Side-chain swaps in a minibinder against a bacterial Zn peptidase

The target is a bacterial Zn peptidase: MMTTVKSVIEQHGSSAPVNIEQMIRDLGIELDKEAKLSPEISGQIEMLENDTYKISANGDHHYYRRRFTMAHELAHYILHRDLIGRGLDDNQMYRSTVAGNFYNPRVQPSHEIEANQLAADLLVPGKVLRKLWESGERNLEKLAKQFQVSKSAMEIRLKTLNLK

The starting minibinder is: MKQEDKERFTAFARAYAKDPSSVSSEDKRFAKRLLYEDPEVSEEDIDELYRIAFKISNEEGASPAEFFASLDDAQ

Modelled complex:
Amino acid sequence: MMTTVKSVIEQHGSSAPVNIEQMIRDLGIELDKEAKLSPEISGQIEMLENDTYKISANGDHHYYRRRFTMAHELAHYILHRDLIGRGLDDNQMYRSTVAGNFYNPRVQPSHEIEANQLAADLLVPGKVLRKLWESGERNLEKLAKQFQVSKSAMEIRLKTLNLK
Amino acid sequence: MKQEDKERFTAFARAYAKDPSSVSSEDKRFAKRLLYEDPEVSEEDIDELYRIAFKISNEEGASPAEFFASLDDAQ
Repeated sequence: MMTTVKSVIEQHGSSAPVNIEQMIRDLGIELDKEAKLSPEISGQIEMLENDTYKISANGDHHYYRRRFTMAHELAHYILHRDLIGRGLDDNQMYRSTVAGNFYNPRVQPSHEIEANQLAADLLVPGKVLRKLWESGERNLEKLAKQFQVSKSAMEIRLKTLNLK
Repeated sequence: MKQEDKERFTAFARAYAKDPSSVSSEDKRFAKRLLYEDPEVSEEDIDELYRIAFKISNEEGASPAEFFASLDDAQ
């Protein structure tokens, strides 16, 4: 029996709210969800000496924001893992800023766009949202609370899925 | 990237989104190679492949996260 990244995502992505913290832990990734980071850094993912990874989210941020940060860094693990550990980038971490600017100069803007898109999917799985929407739940604030994301993030997600 | 590779990737992404069990290990390895391993595939081409995968997943009501994660398991 083999635990795969896909299986972990599938398991946690079947209900709301998504337990992003447990998803990260199930992948063997260390998590510091209340990290002491400079105010301009939202979070980071880094490769550790034992070839495992660590995600950090800025402890000064509100919990919904930190959930998004954790999903964002996990998205880099899923999509861009080779860039984190490649010799072309001696910095074995990605750092994200509060303003959305890229801290690592080798990271391209498209990488952050891709990570944001996947983070939204990880936190608001389309299958779960569609089920709630089709069962009649249309209140934006209730949906956002159920997935533990901001109202604006939920609004964007609904548009992306062509539900609203 | 070659148009035929883009078309093959697109067909694979659509098939996977509809039924993950319907796709072959060979097609998964092809997709993984195209996204992550082929030096002839530019960053712009990789961005286009991501856009294709996200678009198809949205159209089929499937999970892009599961799609990309499944490529980790290929060879």

Every structure and every change in binding described here is a computed prediction, and none has been measured.

Trial 1. Does F54Y improve predicted binding, or is it a liability? Prediction: It's a serious liability. F54, on the binder's third helix, rests against Q117 and L118 of the target. Tyrosine adds only a hydroxyl, yet the variant cannot be placed on the target with any confidence. The site may have no room or no partner for a polar tip, though without a reliable structure that is a guess. The starting design remains the running best.

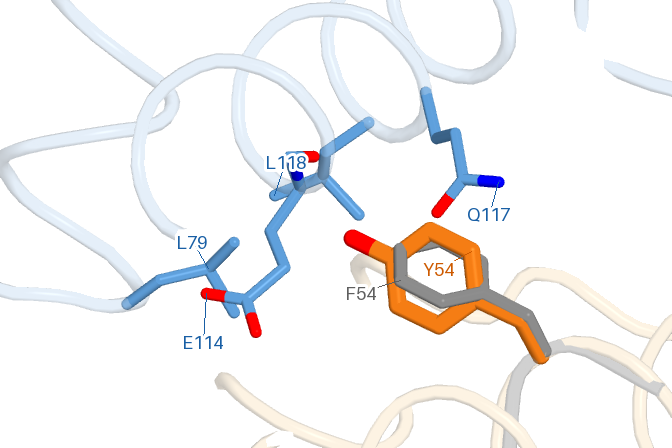
F54Y, with the variant laid onto the earlier design's pose, showing the old side chain in gray, the new one in orange and target residues L79, E114, Q117 and L118 in blue. Here and below, any dashes link polar atoms that lie close in one sampled model; the text counts only contacts that most of the models share.

Trial 2. How does D47H look for binding? Prediction: Very promising, with a large gain in modelled binding. Also on helix 3, the binder's D47 hydrogen-bonds to target S110 but puts a negative charge close to target E114. Histidine lies against the target's S110 and H111 and forms a hydrogen bond with E114. Relief of the repulsion between the two acids is a likely source of the gain. D47H is carried forward.

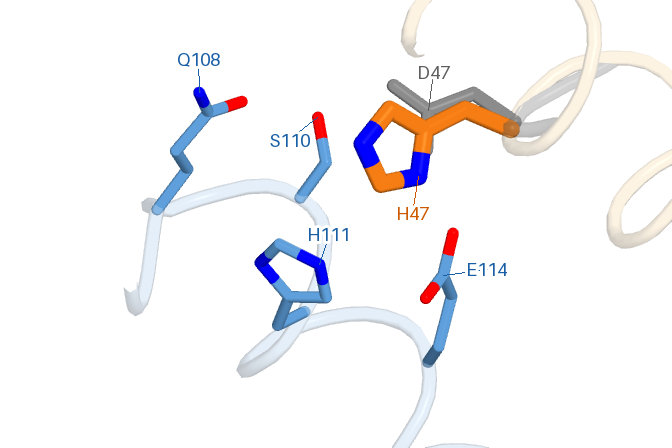
D47H beside target residues Q108, S110, H111 and E114.

Trial 3. Does the Y50R variant retain less predicted affinity for the target than the running best? Prediction: No, it is expected to hold much more. One helical turn from position 47, the binder's Y50 contacts target L79, H80 and E114 and hydrogen-bonds to the L79 backbone. Arginine keeps that backbone bond and still lies along E114, now forming a salt bridge with it. Binder E43 also gains a hydrogen bond to target H111. A long, positive side chain seems to suit a spot that offers both a backbone partner and an acid. Y50R joins D47H in the running best.

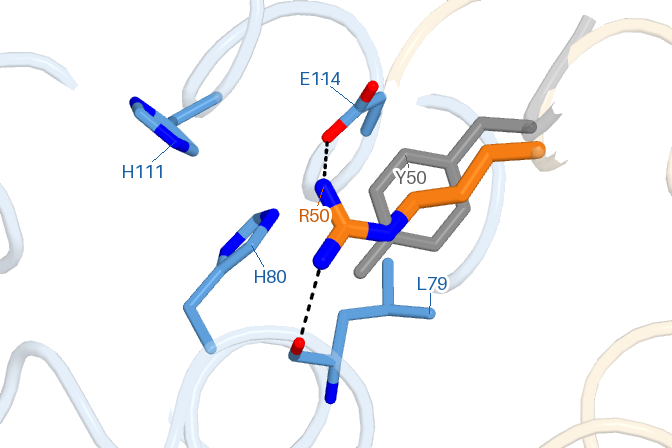
Y50R with target residues L79, H80, H111 and E114.

Trial 4. Is A65R harmful or helpful? Prediction: Very harmful, apparently. On the binder's fourth helix, A65 nestles among target I9, L118 and L122, while its backbone hydrogen-bonds to target D121. With arginine there, no trustworthy arrangement of the complex emerges. A hydrophobic hollow that fits a methyl group probably cannot take a long, charged side chain. Alanine stays.

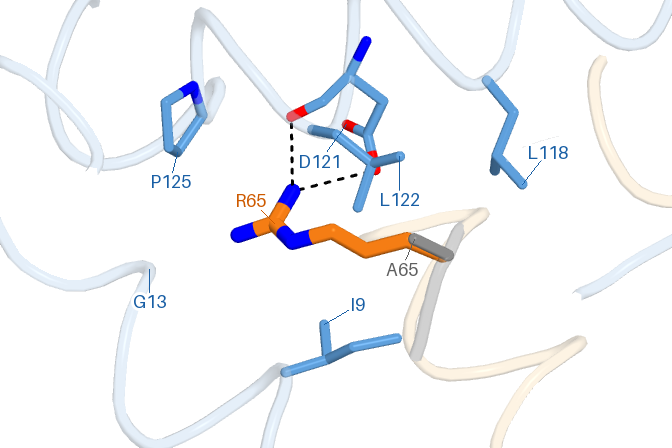
A65R among target residues I9, G13, L118, D121, L122 and P125.

Trial 5. Were the binder to carry S63H, how would it fare relative to the running best? Prediction: Likely worse. S63 sits in the binder loop leading into helix 4 and hydrogen-bonds to target D121. Histidine also makes that bond and adds contact with the target's I9 and D121, so the contacts alone do not explain the decline. Perhaps the ring fits this junction less comfortably than the compact serine, which is kept.

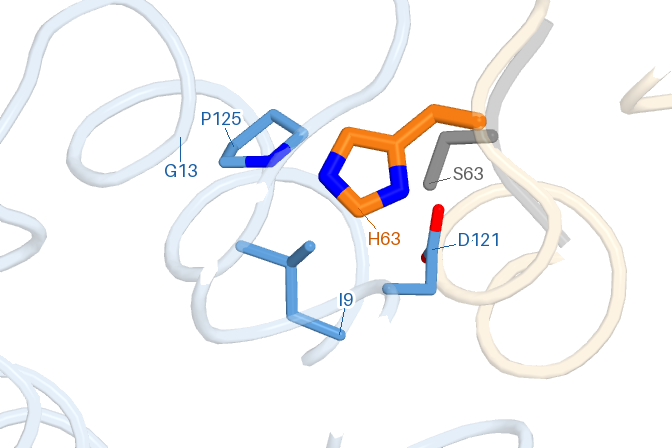
S63H near target residues I9, G13, D121 and P125.

Trial 6. Does Y36L sacrifice predicted binding strength? Prediction: No, computed strength is preserved. Y36, on binder helix 2, only grazes target I78 and L79, and leucine makes no consistent contact with the target. There seems to be little to lose at this edge of the interface. With nothing gained either, the running best keeps its tyrosine.

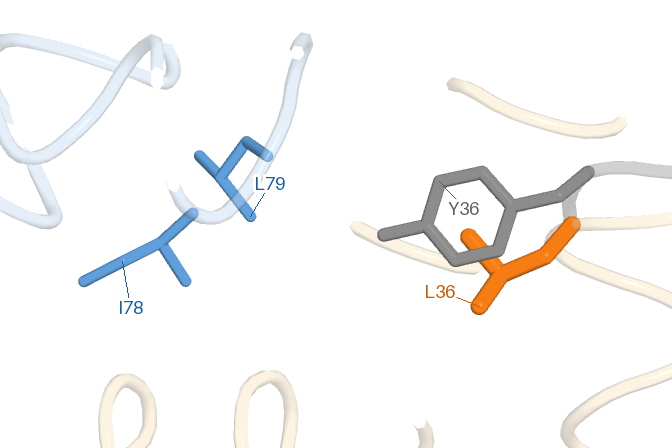
Y36L with target residues I78 and L79.

Trial 7. Does H47T improve modelled binding, or is it a liability? Prediction: Neither; it's about neutral. In the running best, H47 touches target S110, H111 and E114 and hydrogen-bonds to E114. The shorter threonine just brushes S110 and E114, and the bond from binder E43 to target H111 disappears. That this costs so little suggests the benefit of D47H comes mostly from removing the acid. H47 stays.

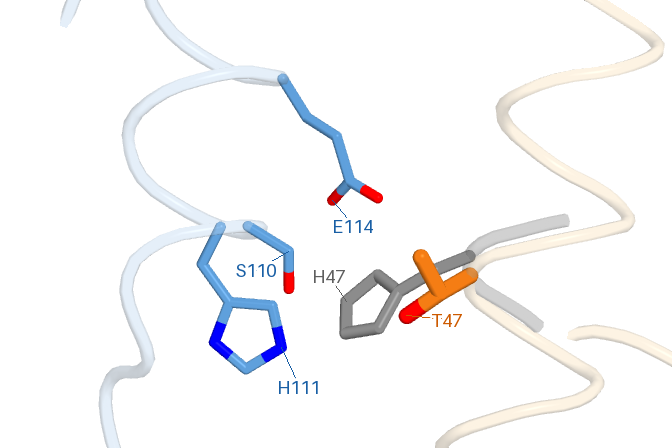
H47T facing target residues S110, H111 and E114.

Trial 8. How does H47S look for binding? Prediction: Unremarkable, with modelled binding essentially unchanged. Serine gives up the ring's packing against target S110, H111 and E114, but forms hydrogen bonds to S110 and E114. A small, uncharged polar group appears to serve as well as histidine here, and the running best is unaltered.

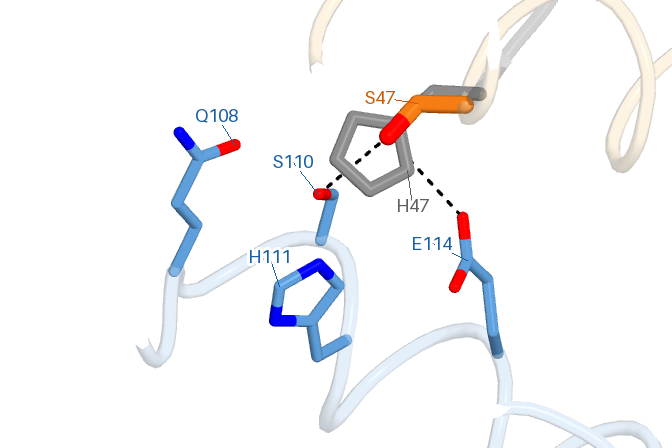
H47S alongside target residues Q108, S110, H111 and E114.

Trial 9. Does the H47R variant retain less predicted affinity than the running best? Prediction: No, it is expected to retain about the same. Arginine leans on target S110 alone, losing histidine's contacts with H111 and E114 and forming no salt bridge. Elsewhere, binder D72 gains contact with target V5, while hydrogen bonds from binder E43 to target H111 and from the binder's N58 backbone to target R130 are lost. Histidine, threonine, serine and arginine all fare alike, and none has aspartate's negative charge, which supports the repulsion explanation. H47 is retained.

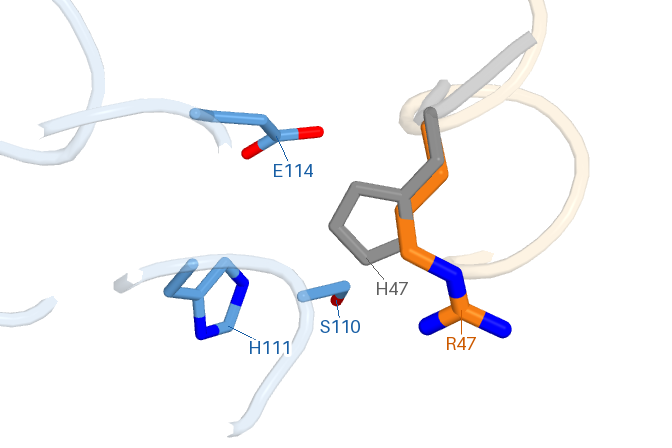
H47R with target residues S110, H111 and E114.

Trial 10. Is D73Y harmful or helpful? Prediction: Neither, apparently. D73, near the end of binder helix 4, touches target T4. Tyrosine is modelled against a different stretch of the target, contacting L79, H80, R81 and D82, with hydrogen bonds to the backbones of L79, R81 and D82 and to the D82 side chain. Binder H47 also picks up a bond to target Q108. The contacts do not explain why all this brings no gain, a reminder that a busier interface need not be a better one. The swap is not kept.

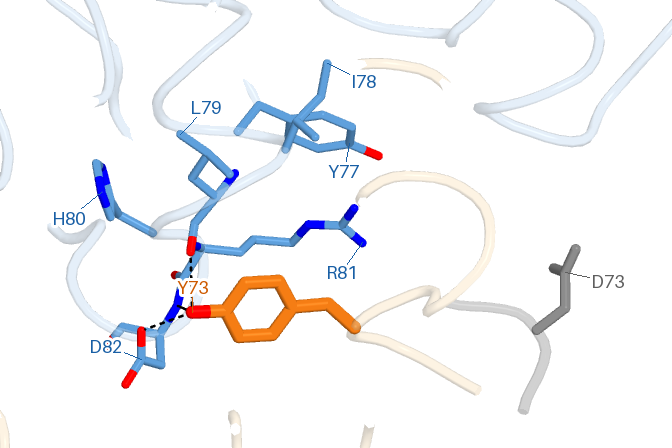
D73Y, with the old binder laid onto the new pose, beside target residues Y77, I78, L79, H80, R81 and D82.

Trial 11. Were the binder to carry D72S, how would it fare against the target? Prediction: Likely on par with the running best. D72, on binder helix 4, forms a salt bridge with target R81, whereas serine only skims I78 and R81. The neighboring binder residue D73 gains contact with target V5 and hydrogen bonds to the backbones of V5 and K6. Either the salt bridge is worth little or the new bonds make up for it. The running best does not change.

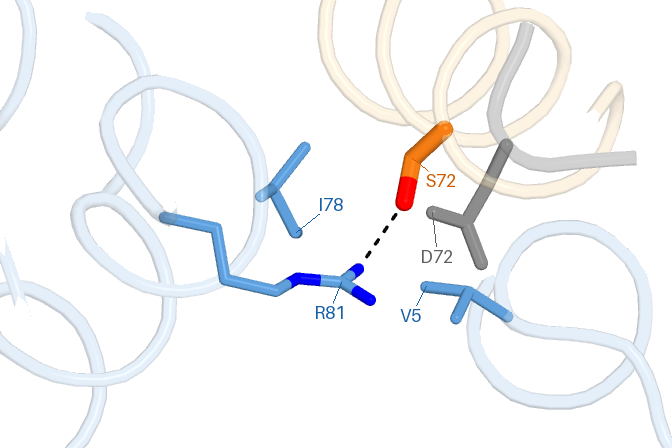
D72S near target residues V5, I78 and R81.

Trial 12. Does D73E sacrifice modelled binding strength? Prediction: No, the expected strength is about the same. Glutamate has aspartate's charge and a little more reach, so it keeps the contact with target T4 and adds a hydrogen bond to it. A polar bond so near the end of the binder probably competes with water and contributes little. D73 stays.

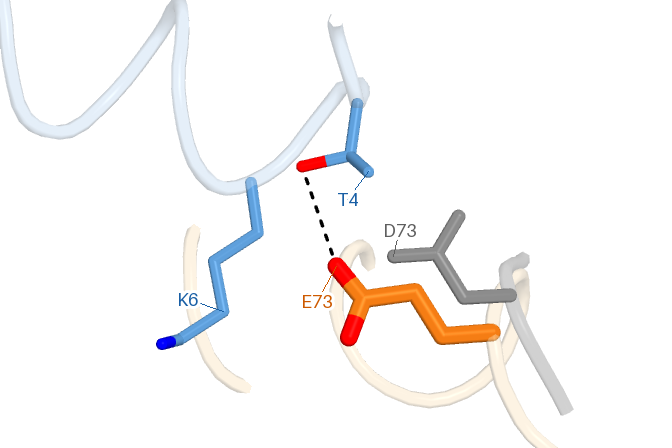
D73E with target residues T4 and K6.

Trial 13. Does R14E improve predicted binding, or is it a liability? Prediction: Neither; it's neutral. Position 14 is on binder helix 1, where neither arginine nor glutamate makes lasting contact with the target. Reversing a charge away from the interface seems to go unnoticed, and the swap is not carried forward.

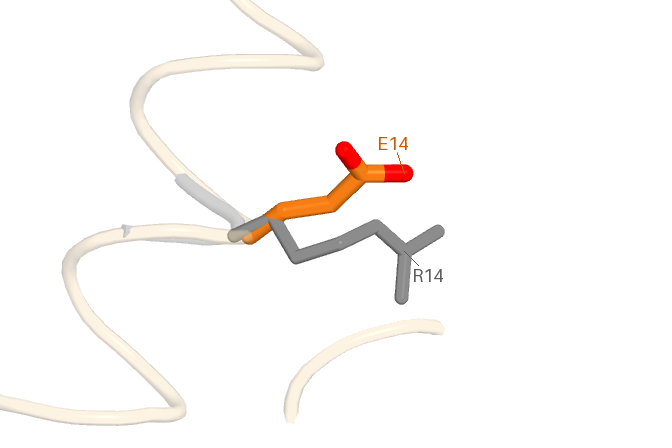
R14E on the binder, with no target residue close enough to be drawn.

Trial 14. How does S63Y look for binding? Prediction: Very poor; modelled binding deteriorates sharply. Tyrosine reaches target I9, G13, L122 and P125 and hydrogen-bonds to the L122 backbone, while binder S70 gains contact with target K6. But serine's bond to target D121 is gone, as are the backbone bonds from binder A65 to D121 and from binder N58 to target R130. Together with S63H, this suggests that the loop tolerates bulk badly, especially when the bonds to D121 are lost too. S63 is kept.

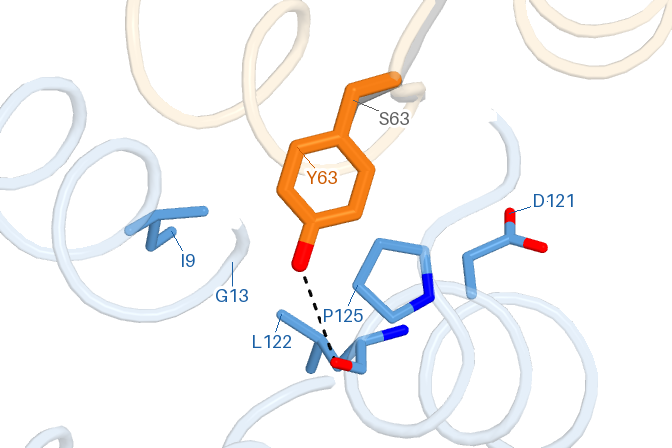
S63Y among target residues I9, G13, D121, L122 and P125.

Trial 15. Does the A69V variant retain less predicted affinity than the running best? Prediction: Yes, it is expected to retain less. A69, on binder helix 4, sits against target V5 and K6. Valine keeps both contacts and also reaches target I9 and I78, but binder D73 loses touch with target T4. The branched side chain may nudge the end of the helix away, and valine is also less suited to helices than alanine. A69 stays.

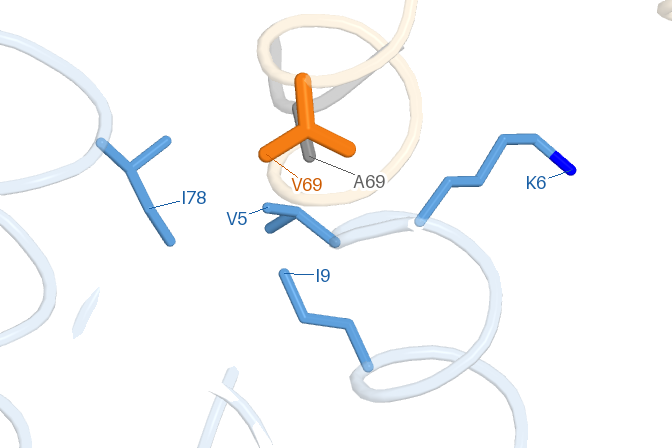
A69V against target residues V5, K6, I9 and I78.

Trial 16. Is D72L harmful or helpful? Prediction: Helpful, apparently. Leucine trades the salt bridge with target R81 for packing against I78 and R81. Along the same binder helix, E66 gains contact with target K6, F68 meets target L118, and D73 hydrogen-bonds to the target's V5 backbone, although the binder's N58 backbone loses its bond to target R130. Since serine removes the same charge without benefit, the gain plausibly comes from leucine's hydrophobic surface. D72L joins the running best.

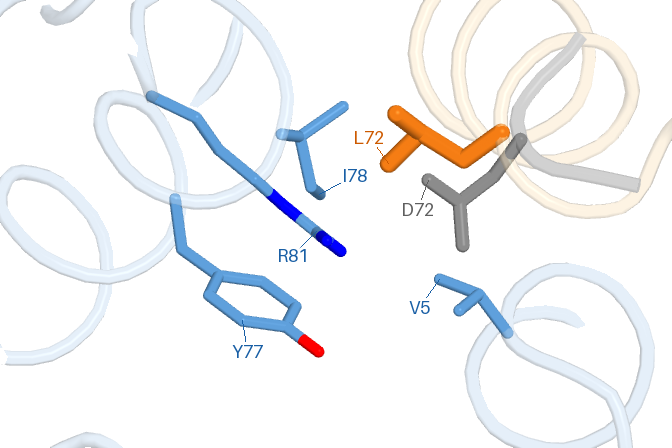
D72L beside target residues V5, Y77, I78 and R81.

Trial 17. Were the binder to carry P64G, how would it fare relative to the running best? Prediction: Likely about level. P64 begins binder helix 4 and presses against target L118 and D121. Glycine gives up that packing but, unlike proline, has a backbone NH to offer, and it forms a backbone hydrogen bond to D121. Binder N58 gains contact with target L161, while binder H47 loses a bond to target S110 and binder F68 parts from L118. The gains and losses may simply cancel. Proline is retained.

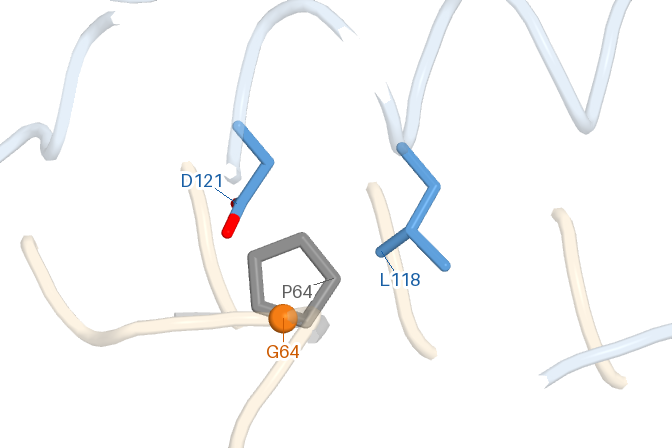
P64G with target residues L118 and D121.

Trial 18. Does R50Y sacrifice predicted binding strength? Prediction: Yes, computed strength falls. Restoring the binder's original tyrosine preserves the hydrogen bond to the target's L79 backbone and lays a ring against L79, H80 and E114, but removes the salt bridge with E114. Arginine comes out ahead in both directions of this swap, which suggests that pairing with the acid is worth more than aromatic packing here. R50 stays.

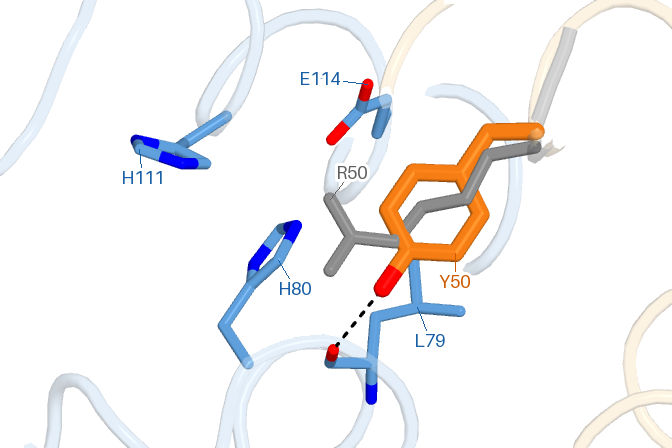
R50Y with target residues L79, H80, H111 and E114.

The best design of the series carries D47H+Y50R+D72L. It ranks far above the start, and its interface is predicted with confidence.

Its sequence is: MKQEDKERFTAFARAYAKDPSSVSSEDKRFAKRLLYEDPEVSEEDIHELRRIAFKISNEEGASPAEFFASLLDAQ

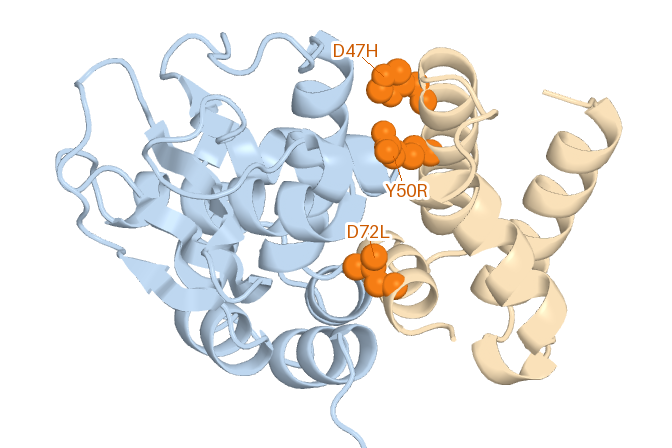
The whole final complex, with the target in pale blue, the binder in pale orange and the side chains that differ from the start as orange spheres.

So what does this target want from a binder? On helix 3, the predictions favor side chains that suit the target's E114: an arginine at 50, which pairs with that acid while bonding to the target's L79 backbone, and a non-acidic residue at 47, where histidine, serine, threonine and arginine do about equally well. They also favor phenylalanine at 54, against target Q117 and L118.

In the loop and helix 4, the predictions favor small residues where the proteins come close: serine at 63 to bond with target D121, alanine at 65 against target L118 and L122, and alanine at 69 against target V5 and K6. At 72, a hydrophobic leucine on target I78 and R81 is preferred to a salt bridge. Binder positions 14, 36, 64 and 73 are indifferent to the swaps tried.

The features the predictions disfavor in the binder are aspartate at 47, tyrosine at 50 or 54, and extra bulk at 63, 65 or 69, even where the larger side chain touches more of the target.